# Minibinder variants against a Sphingobacteriaceae response regulator receiver

The target is a response regulator receiver from Sphingobacteriaceae.

Target sequence: MSSYKYKNVLLVDDNHIDNAINEKVISSTFFAEKVYIQQSCEDAIKFLKQLSANPEQLPQVIFVDIKMPVKTGFDFLVEFQQLPFYHKNEVKIVMLSSSLDPTDHKKIDEFNNVSDFYGKPLTADTLKGI

Starting binder sequence: HLTPRERAIFERRKAYVAVMYEIFREAAERLAAVRPVFREFIAVARRFYRTADPRLFRRLLRLFEEFLRIIQ

This is the structural model for those sequences.
Amino acid sequence: MSSYKYKNVLLVDDNHIDNAINEKVISSTFFAEKVYIQQSCEDAIKFLKQLSANPEQLPQVIFVDIKMPVKTGFDFLVEFQQLPFYHKNEVKIVMLSSSLDPTDHKKIDEFNNVSDFYGKPLTADTLKGI
Amino acid sequence: HLTPRERAIFERRKAYVAVMYEIFREAAERLAAVRPVFREFIAVARRFYRTADPRLFRRLLRLFEEFLRIIQ
């Protein structure tokens, strides 16, 4: 029987192709048992608020695309820190980008709640470091 | 021929294509409706690997999107 590294993870990305690809990589490597997908910052925050009543369902790792319409991955970081259950649960936040723009890397360093920053798509090697 | 930046982009696109192929292949084994789109995907992917043409990569994305719509 295969064991999973994590029980629950969340993909926050408006691009449904990237979501399908990243979900496949996550499942095929047994990185997570359950993969949630939300296509906007607003939907992701709403989803996390709804899940807070069942802490065992909260994602242990959140993958967040930087470039999303309306609110960016950086906006998600700000809003996530304001959630009342944030400090009760250890959550790894991983930022994703279609490019490894040095400007994005520098901006990410201004946040103290980001665990990692990688280019898309996720790979088996990327997931090993998380 | 390709600059280091263009090669990095091409390598990342090949990673996308490889995973899309695996998802497509698994579905095509189960679902006859997927097989014509999958055959076209394979043909376009071969040309993309040979040429690195970004227009072919965009066509691969459109074929994969059509596939996702079929299986929804």
């Amino acid at each position: 029987m295969s064991s999973y590294k994590y029980k629950n993870v969340l993909l926050v990305d408006d691009n449904h192709i990237d979501n399908a690809i990243n979900e496949k990589v996550i499942s095929s490597t047994f990185f997570a048992e359950k993969v949630y997908i939300q296509q906007s910052c607003e939907d992701a925050i709403k989803f996390l608020k709804q899940l807070s009543a069942n802490p065992e369902q909260l994602p242990q790792v959140i993958f967040v695309d930087i470039k999303m319409p309306v609110k960016t991955g950086f906006d998600f970081l700000v809003e996530f820190q304001q959630l009342p259950f944030y400090h009760k649960n250890e959550v790894k936040i991983v930022m994703l980008s279609s490019s490894l723009d040095p400007t994005d890397h520098k901006k990410i360093d201004e946040f103290n709640n980001v665990s990692d920053f990688y280019g898309k798509p996720l790979t088996a090697d990327t997931l090993k470091g998380i | 021929h390709l600059t280091p930046r263009e090669r990095a982009i091409f390598e990342r696109r090949k990673a996308y294509v490889a995973v899309m192929y695996e998802i497509f292949r698994e579905a095509a084994e189960r679902l006859a409706a997927v097989r014509p789109v999958f055959r076209e995907f394979i043909a376009v992917a071969r040309r993309f690997y040979r040429t690195a043409d970004p227009r072919l990569f965009r066509r691969l994305l459109r074929l994969f999107e059509e596939f996702l719509r079929i299986i929804q």

Every structure here is predicted, and every effect on binding is computed from the modelled interface rather than measured.

## A15->L and Y21->H

So, the A15->L, Y21->H mutant versus the starting design: the mutant is predicted to bind tighter. On binder helix 1, L15 rests against target P121 as alanine did, and its larger nonpolar side chain may cover the proline ring better. Binder position 21 makes no steady contact as either residue, while binder E22 gains one with target K24. Leucine is the likelier contributor, but the swaps are not tested separately. Both carry forward.

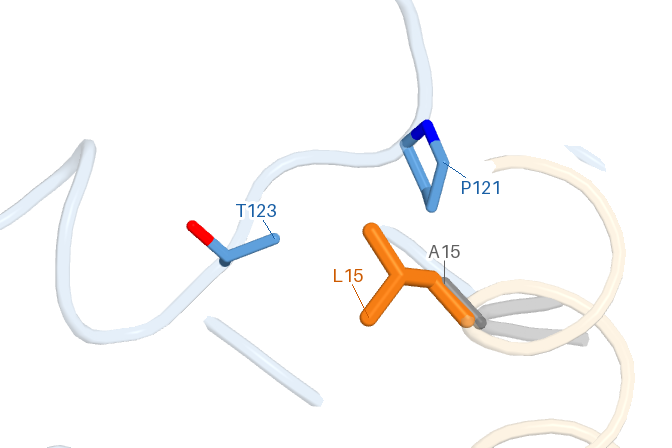
A15->L beside target P121 and T123, with the old side chain gray, the new one orange and target residues blue. Each close-up shows one of several predicted models, with close polar atoms joined by dashes; some don't hold up in repeat predictions, and the text doesn't count them.

## R13->Q, L61->E and E65->S

The computed verdict on R13->Q, L61->E and E65->S is improved binding over the best design so far. Binder position 13, on helix 1, has no steady contact before or after. On helix 3, E61 keeps leucine's contact with target I17, presumably through its methylene groups, while the shorter S65 now only grazes that residue. Binder L68 gains contact with target A20. Helix 3 may sit more comfortably, though no single swap can take the credit. All three are kept.

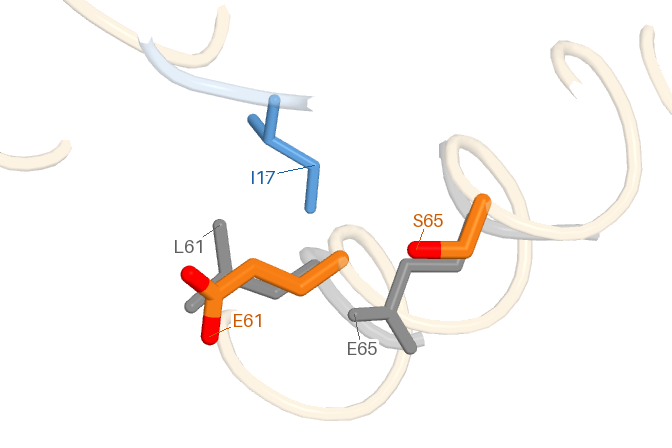
L61->E and E65->S beside target I17.

## E61->D

The E61->D mutant's predicted affinity is far lower than that of the best design so far. Binder E61 lies against target I17, whereas the mutant has no reliable docked arrangement. Aspartate keeps the charge but loses a methylene, so it plausibly offers the isoleucine too little nonpolar surface. It is also a poorer helix former.

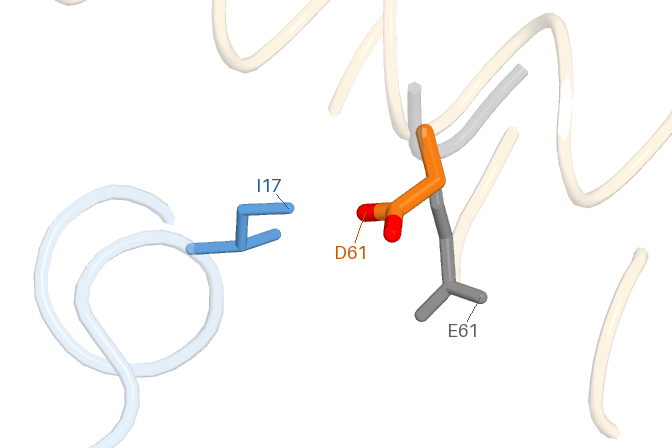
E61->D beside target I17.

## Y16->F and E61->K

Bearing Y16->F and E61->K, the binder is predicted to bind far less strongly, and its placement becomes uncertain. In the best design so far, Y16 on helix 1 hydrogen-bonds to target D18 and nestles among target I21, K120 and P121. Phenylalanine lacks the hydroxyl for that bond, and lysine reverses the charge next to target I17. Either swap could be responsible.

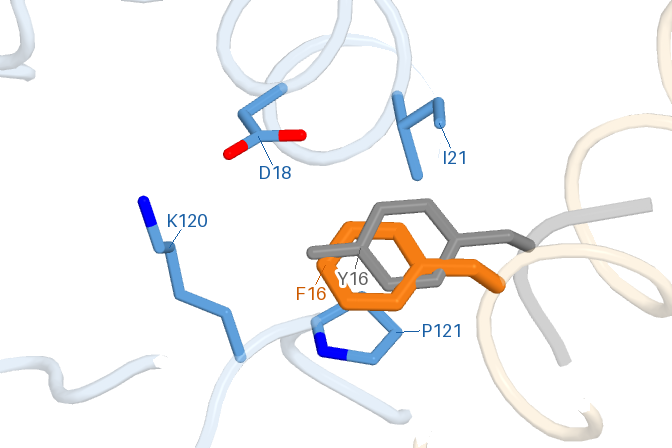
Y16->F among target D18, I21, K120 and P121.

## R12->E

So, R12->E versus the best design so far: the mutant is modelled as a much weaker binder. Both side chains, on helix 1, only brush target S98, K120 and P121, so the contacts do not explain the drop. One possibility is that a carboxylate is poorly suited to the backbone carbonyls of this target loop, to which it cannot donate a hydrogen bond.

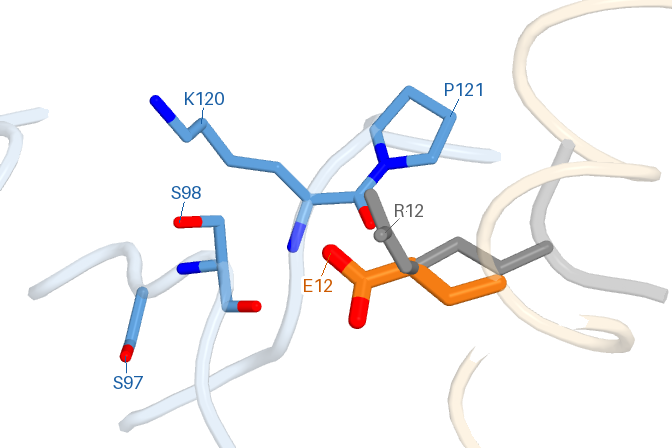
R12->E near target S97, S98, K120 and P121.

## I23->M

The verdict on I23->M is improved predicted binding. On helix 1, M23 leans on target K24 just as isoleucine did. Elsewhere, binder F64 gains contact with target I21, binder M20 loses its packing there, and binder L68 draws away from target H16 and I17. The flexible, unbranched methionine may let the helices settle differently, although this mix of gains and losses gives no clear cause. The swap joins the best design so far.

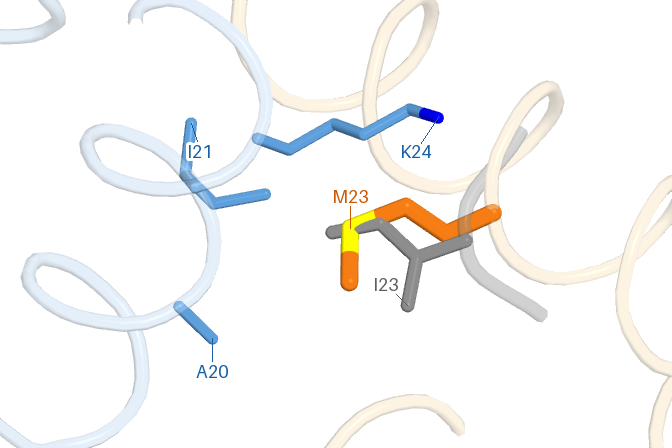
I23->M near target A20, I21 and K24.

## R12->Y, F64->V and L68->K

With R12->Y, F64->V and L68->K, computed affinity is far below that of the best design so far, and no dependable complex emerges. Before the swaps, binder R12 hydrogen-bonds to the backbone of target K120. On helix 3, F64 covers target I17, A20 and I21, and L68 meets target A20. Valine shrinks that nonpolar cover, lysine brings charge to it, and tyrosine may fit the loop poorly. Their separate effects are unknown.

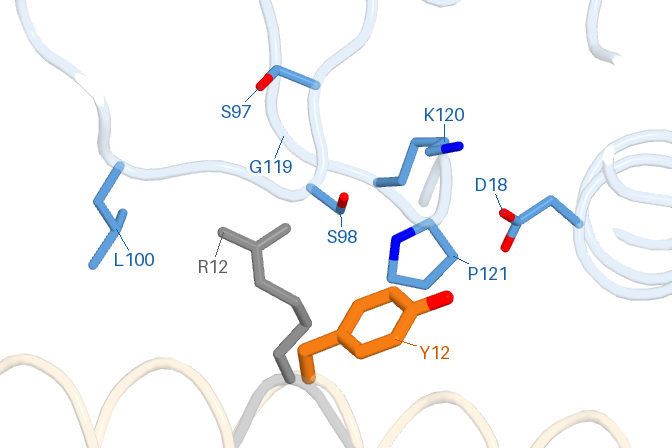
R12->Y, laid onto the earlier design's pose, with target D18, S97, S98, L100, G119, K120 and P121.

## Y16->H and E61->W

Carrying Y16->H and E61->W, the binder is expected to hold the target far less strongly. The model cannot place it with confidence, so the new contacts are unknown. Histidine offers a smaller ring where tyrosine spans target D18, I21, K120 and P121, while tryptophan may be too bulky for glutamate's place beside target I17.

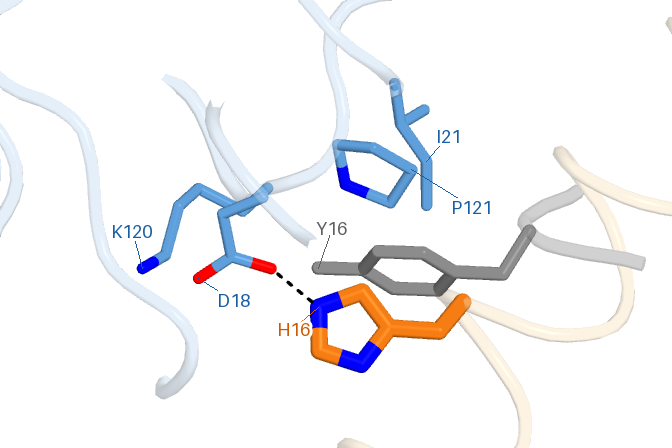
Y16->H among target D18, I21, K120 and P121.

## L15->I, E61->D and L68->N

So, L15->I, E61->D and L68->N versus the best design so far: predicted binding is much weaker, with no trustworthy binding geometry. Beforehand, binder L15 touches target P121 and T123, binder E61 meets target I17, and binder L68 meets target A20. E61->D was already costly alone and could account for the result. A beta-branched residue in helix 1 and a polar amide facing the target alanine may add to it.

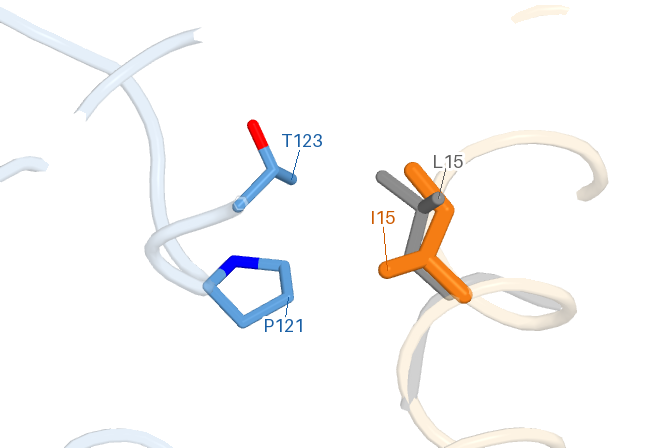
L15->I, superposed on the earlier design's pose, beside target P121 and T123.

## R12->Q and S65->E

The modelled verdict on R12->Q with S65->E is essentially unchanged binding. Binder Q12 keeps the hydrogen bond to the backbone of target K120 and adds one to that of target S98. Binder E65 rests on target I17, where serine only skimmed target H16 and I17. A neutral hydrogen-bond donor seems adequate at position 12, unless the two swaps offset each other. Neither is kept.

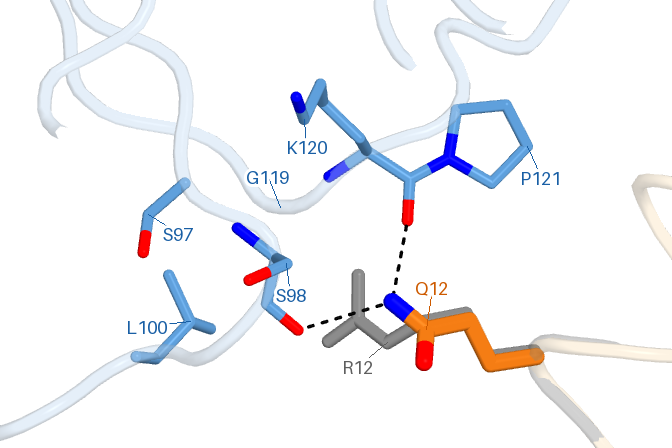
R12->Q near target S97, S98, L100, G119, K120 and P121.

## R12->W

The R12->W mutant's computed affinity is far lower than that of the best design so far. Arginine reaches the backbone of target K120, but with tryptophan the binder finds no convincing position. The rigid indole probably cannot approach the target loops as slender arginine and glutamine do.

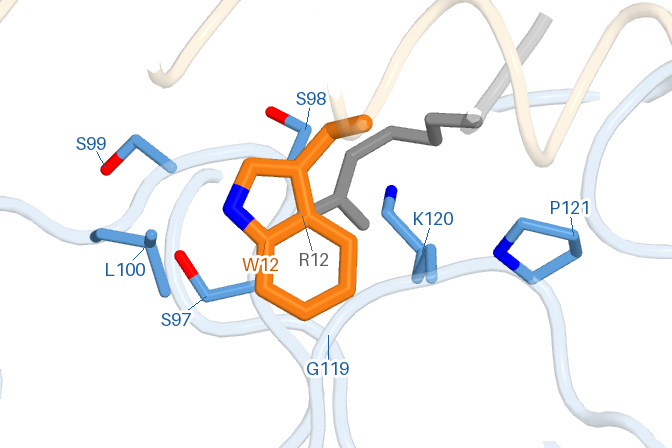
R12->W near target S97, S98, S99, L100, G119, K120 and P121.

## M20->I, F64->W and L68->V

Bearing M20->I, F64->W and L68->V, the binder is predicted to bind much less strongly, and its docking is unresolved. In the best design so far, M20 on helix 1 lightly touches target I17 and I21, while binder F64 and L68 together cover target I17, A20 and I21. Tryptophan may crowd this patch, and the two beta-branched residues may strain their helices. The mutant does not distinguish these possibilities.

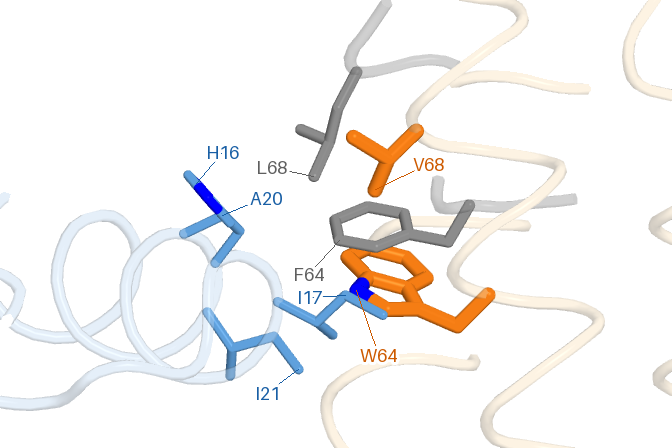
F64->W and L68->V beside target H16, I17, A20 and I21.

## M20->R and E26->D

So, M20->R with E26->D versus the best design so far: the mutant is expected to bind far more weakly, and yields no credible complex. Binder E26, on helix 1, forms a salt bridge with target K24 that the shorter aspartate may struggle to make. Arginine also puts a charge near nonpolar target I17 and I21. Either change could matter.

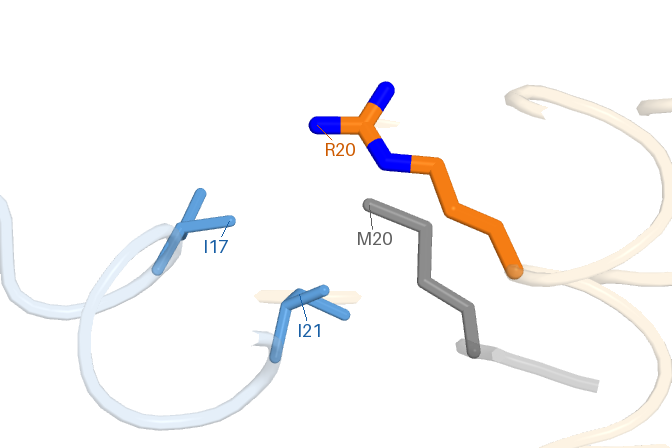
M20->R, laid onto the earlier design's pose, near target I17 and I21.

## M20->Q and F64->Y

The predicted verdict on M20->Q with F64->Y is sharply reduced binding, without a well-defined placement. Both swaps add polar groups where binder M20 borders, and binder F64 covers, the patch of target I17, A20 and I21. Burying an amide or hydroxyl without a partner could explain the loss, though neither swap is tested alone.

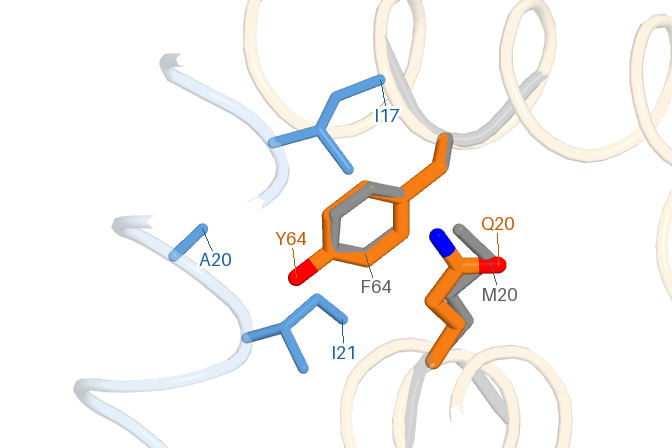
F64->Y and M20->Q, superposed on the earlier design's pose, with target I17, A20 and I21.

## Y16->H

With Y16->H alone, modelled affinity is lower than that of the best design so far. The binder's histidine still hydrogen-bonds to target D18 and touches target I21, K120 and P121, but loses tyrosine's packing against the aspartate. Binder M20 regains contact with target I21. The hydrogen bond alone appears insufficient, with the larger ring probably filling this site better.

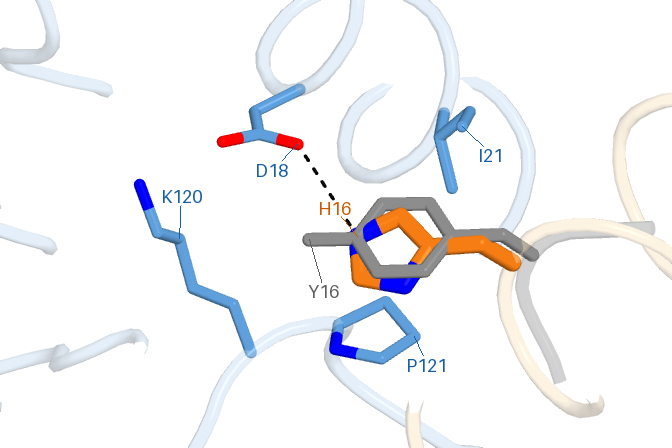
Y16->H with target D18, I21, K120 and P121.

## F64->L

Bearing F64->L, the binder is predicted to bind with about the same strength. Binder L64 holds on to target I17 and I21 but no longer reaches target A20. Binder L68 gains contact with target H16, and binder L15 loses target T123. An aromatic ring seems unnecessary here if a suitably sized nonpolar side chain covers the two isoleucines. The best design so far keeps F64.

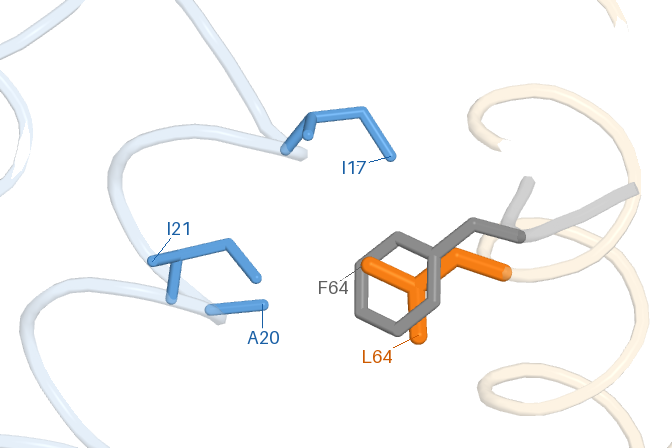
F64->L beside target I17, A20 and I21.

## F24->M

So, F24->M versus the best design so far: the two are computed to bind about equally. Binder position 24, on helix 1, makes no lasting target contact as either residue, which probably explains why exchanging nonpolar side chains matters little. The swap is not kept.

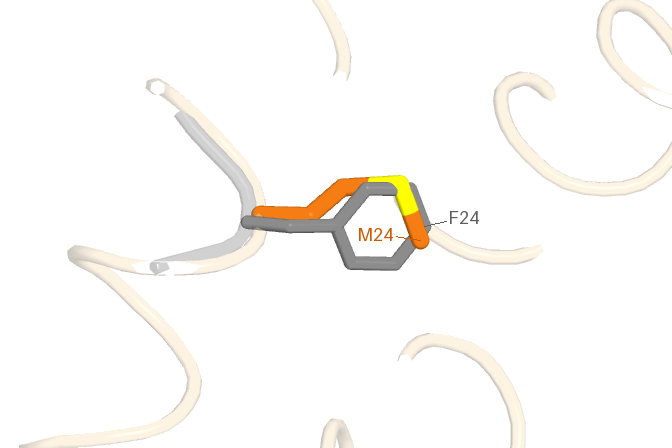
F24->M, with no target residue close enough to be drawn.

## The best design overall

The best design carries R13->Q, A15->L, Y21->H, I23->M, L61->E and E65->S. It is predicted to bind far better than the start, and its interface is modelled with confidence.

Final binder sequence: HLTPRERAIFERQKLYVAVMHEMFREAAERLAAVRPVFREFIAVARRFYRTADPRLFRRLERLFSEFLRIIQ

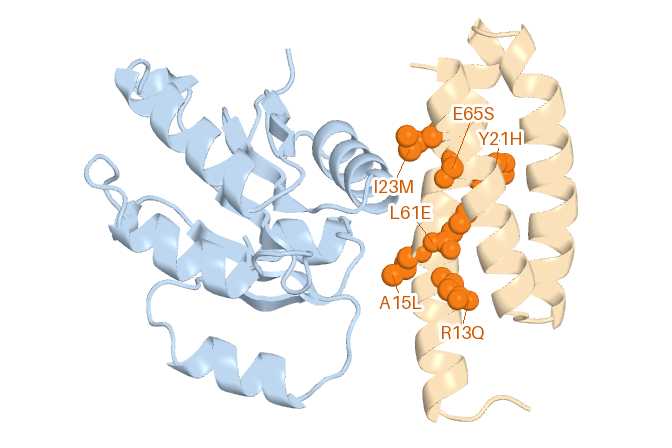
The whole final complex, with the target pale blue, the binder pale orange and side chains that differ from the start as orange spheres.

## What this target wants from a binder

The predictions favor nonpolar cover for target I17, A20, I21 and P121, flanked by polar contacts. On binder helix 1, tyrosine is preferred at position 16, where it both fills space and hydrogen-bonds to target D18. Position 12 suits a slender donor to the target backbone, arginine or probably glutamine. Methionine is favored over isoleucine at 23, against target K24. The best design also has L15 on target P121 and T123, V19 on target I21, K24 and V25, and E22 and E26 at target K24, the latter in a salt bridge, though none of these four is tested alone.

On binder helix 3, the predictions favor glutamate over aspartate at 61, beside target I17, and phenylalanine or leucine at 64. Leucine remains at 68, against target A20, with its replacements tried only in combination.

The single swaps argue against glutamate or tryptophan at binder position 12, histidine at 16 and aspartate at 61. More tentatively, the combined swaps disfavor removing the Y16 hydroxyl, shortening E26, enlarging F64, or putting polar or beta-branched side chains at binder positions 20, 64 and 68.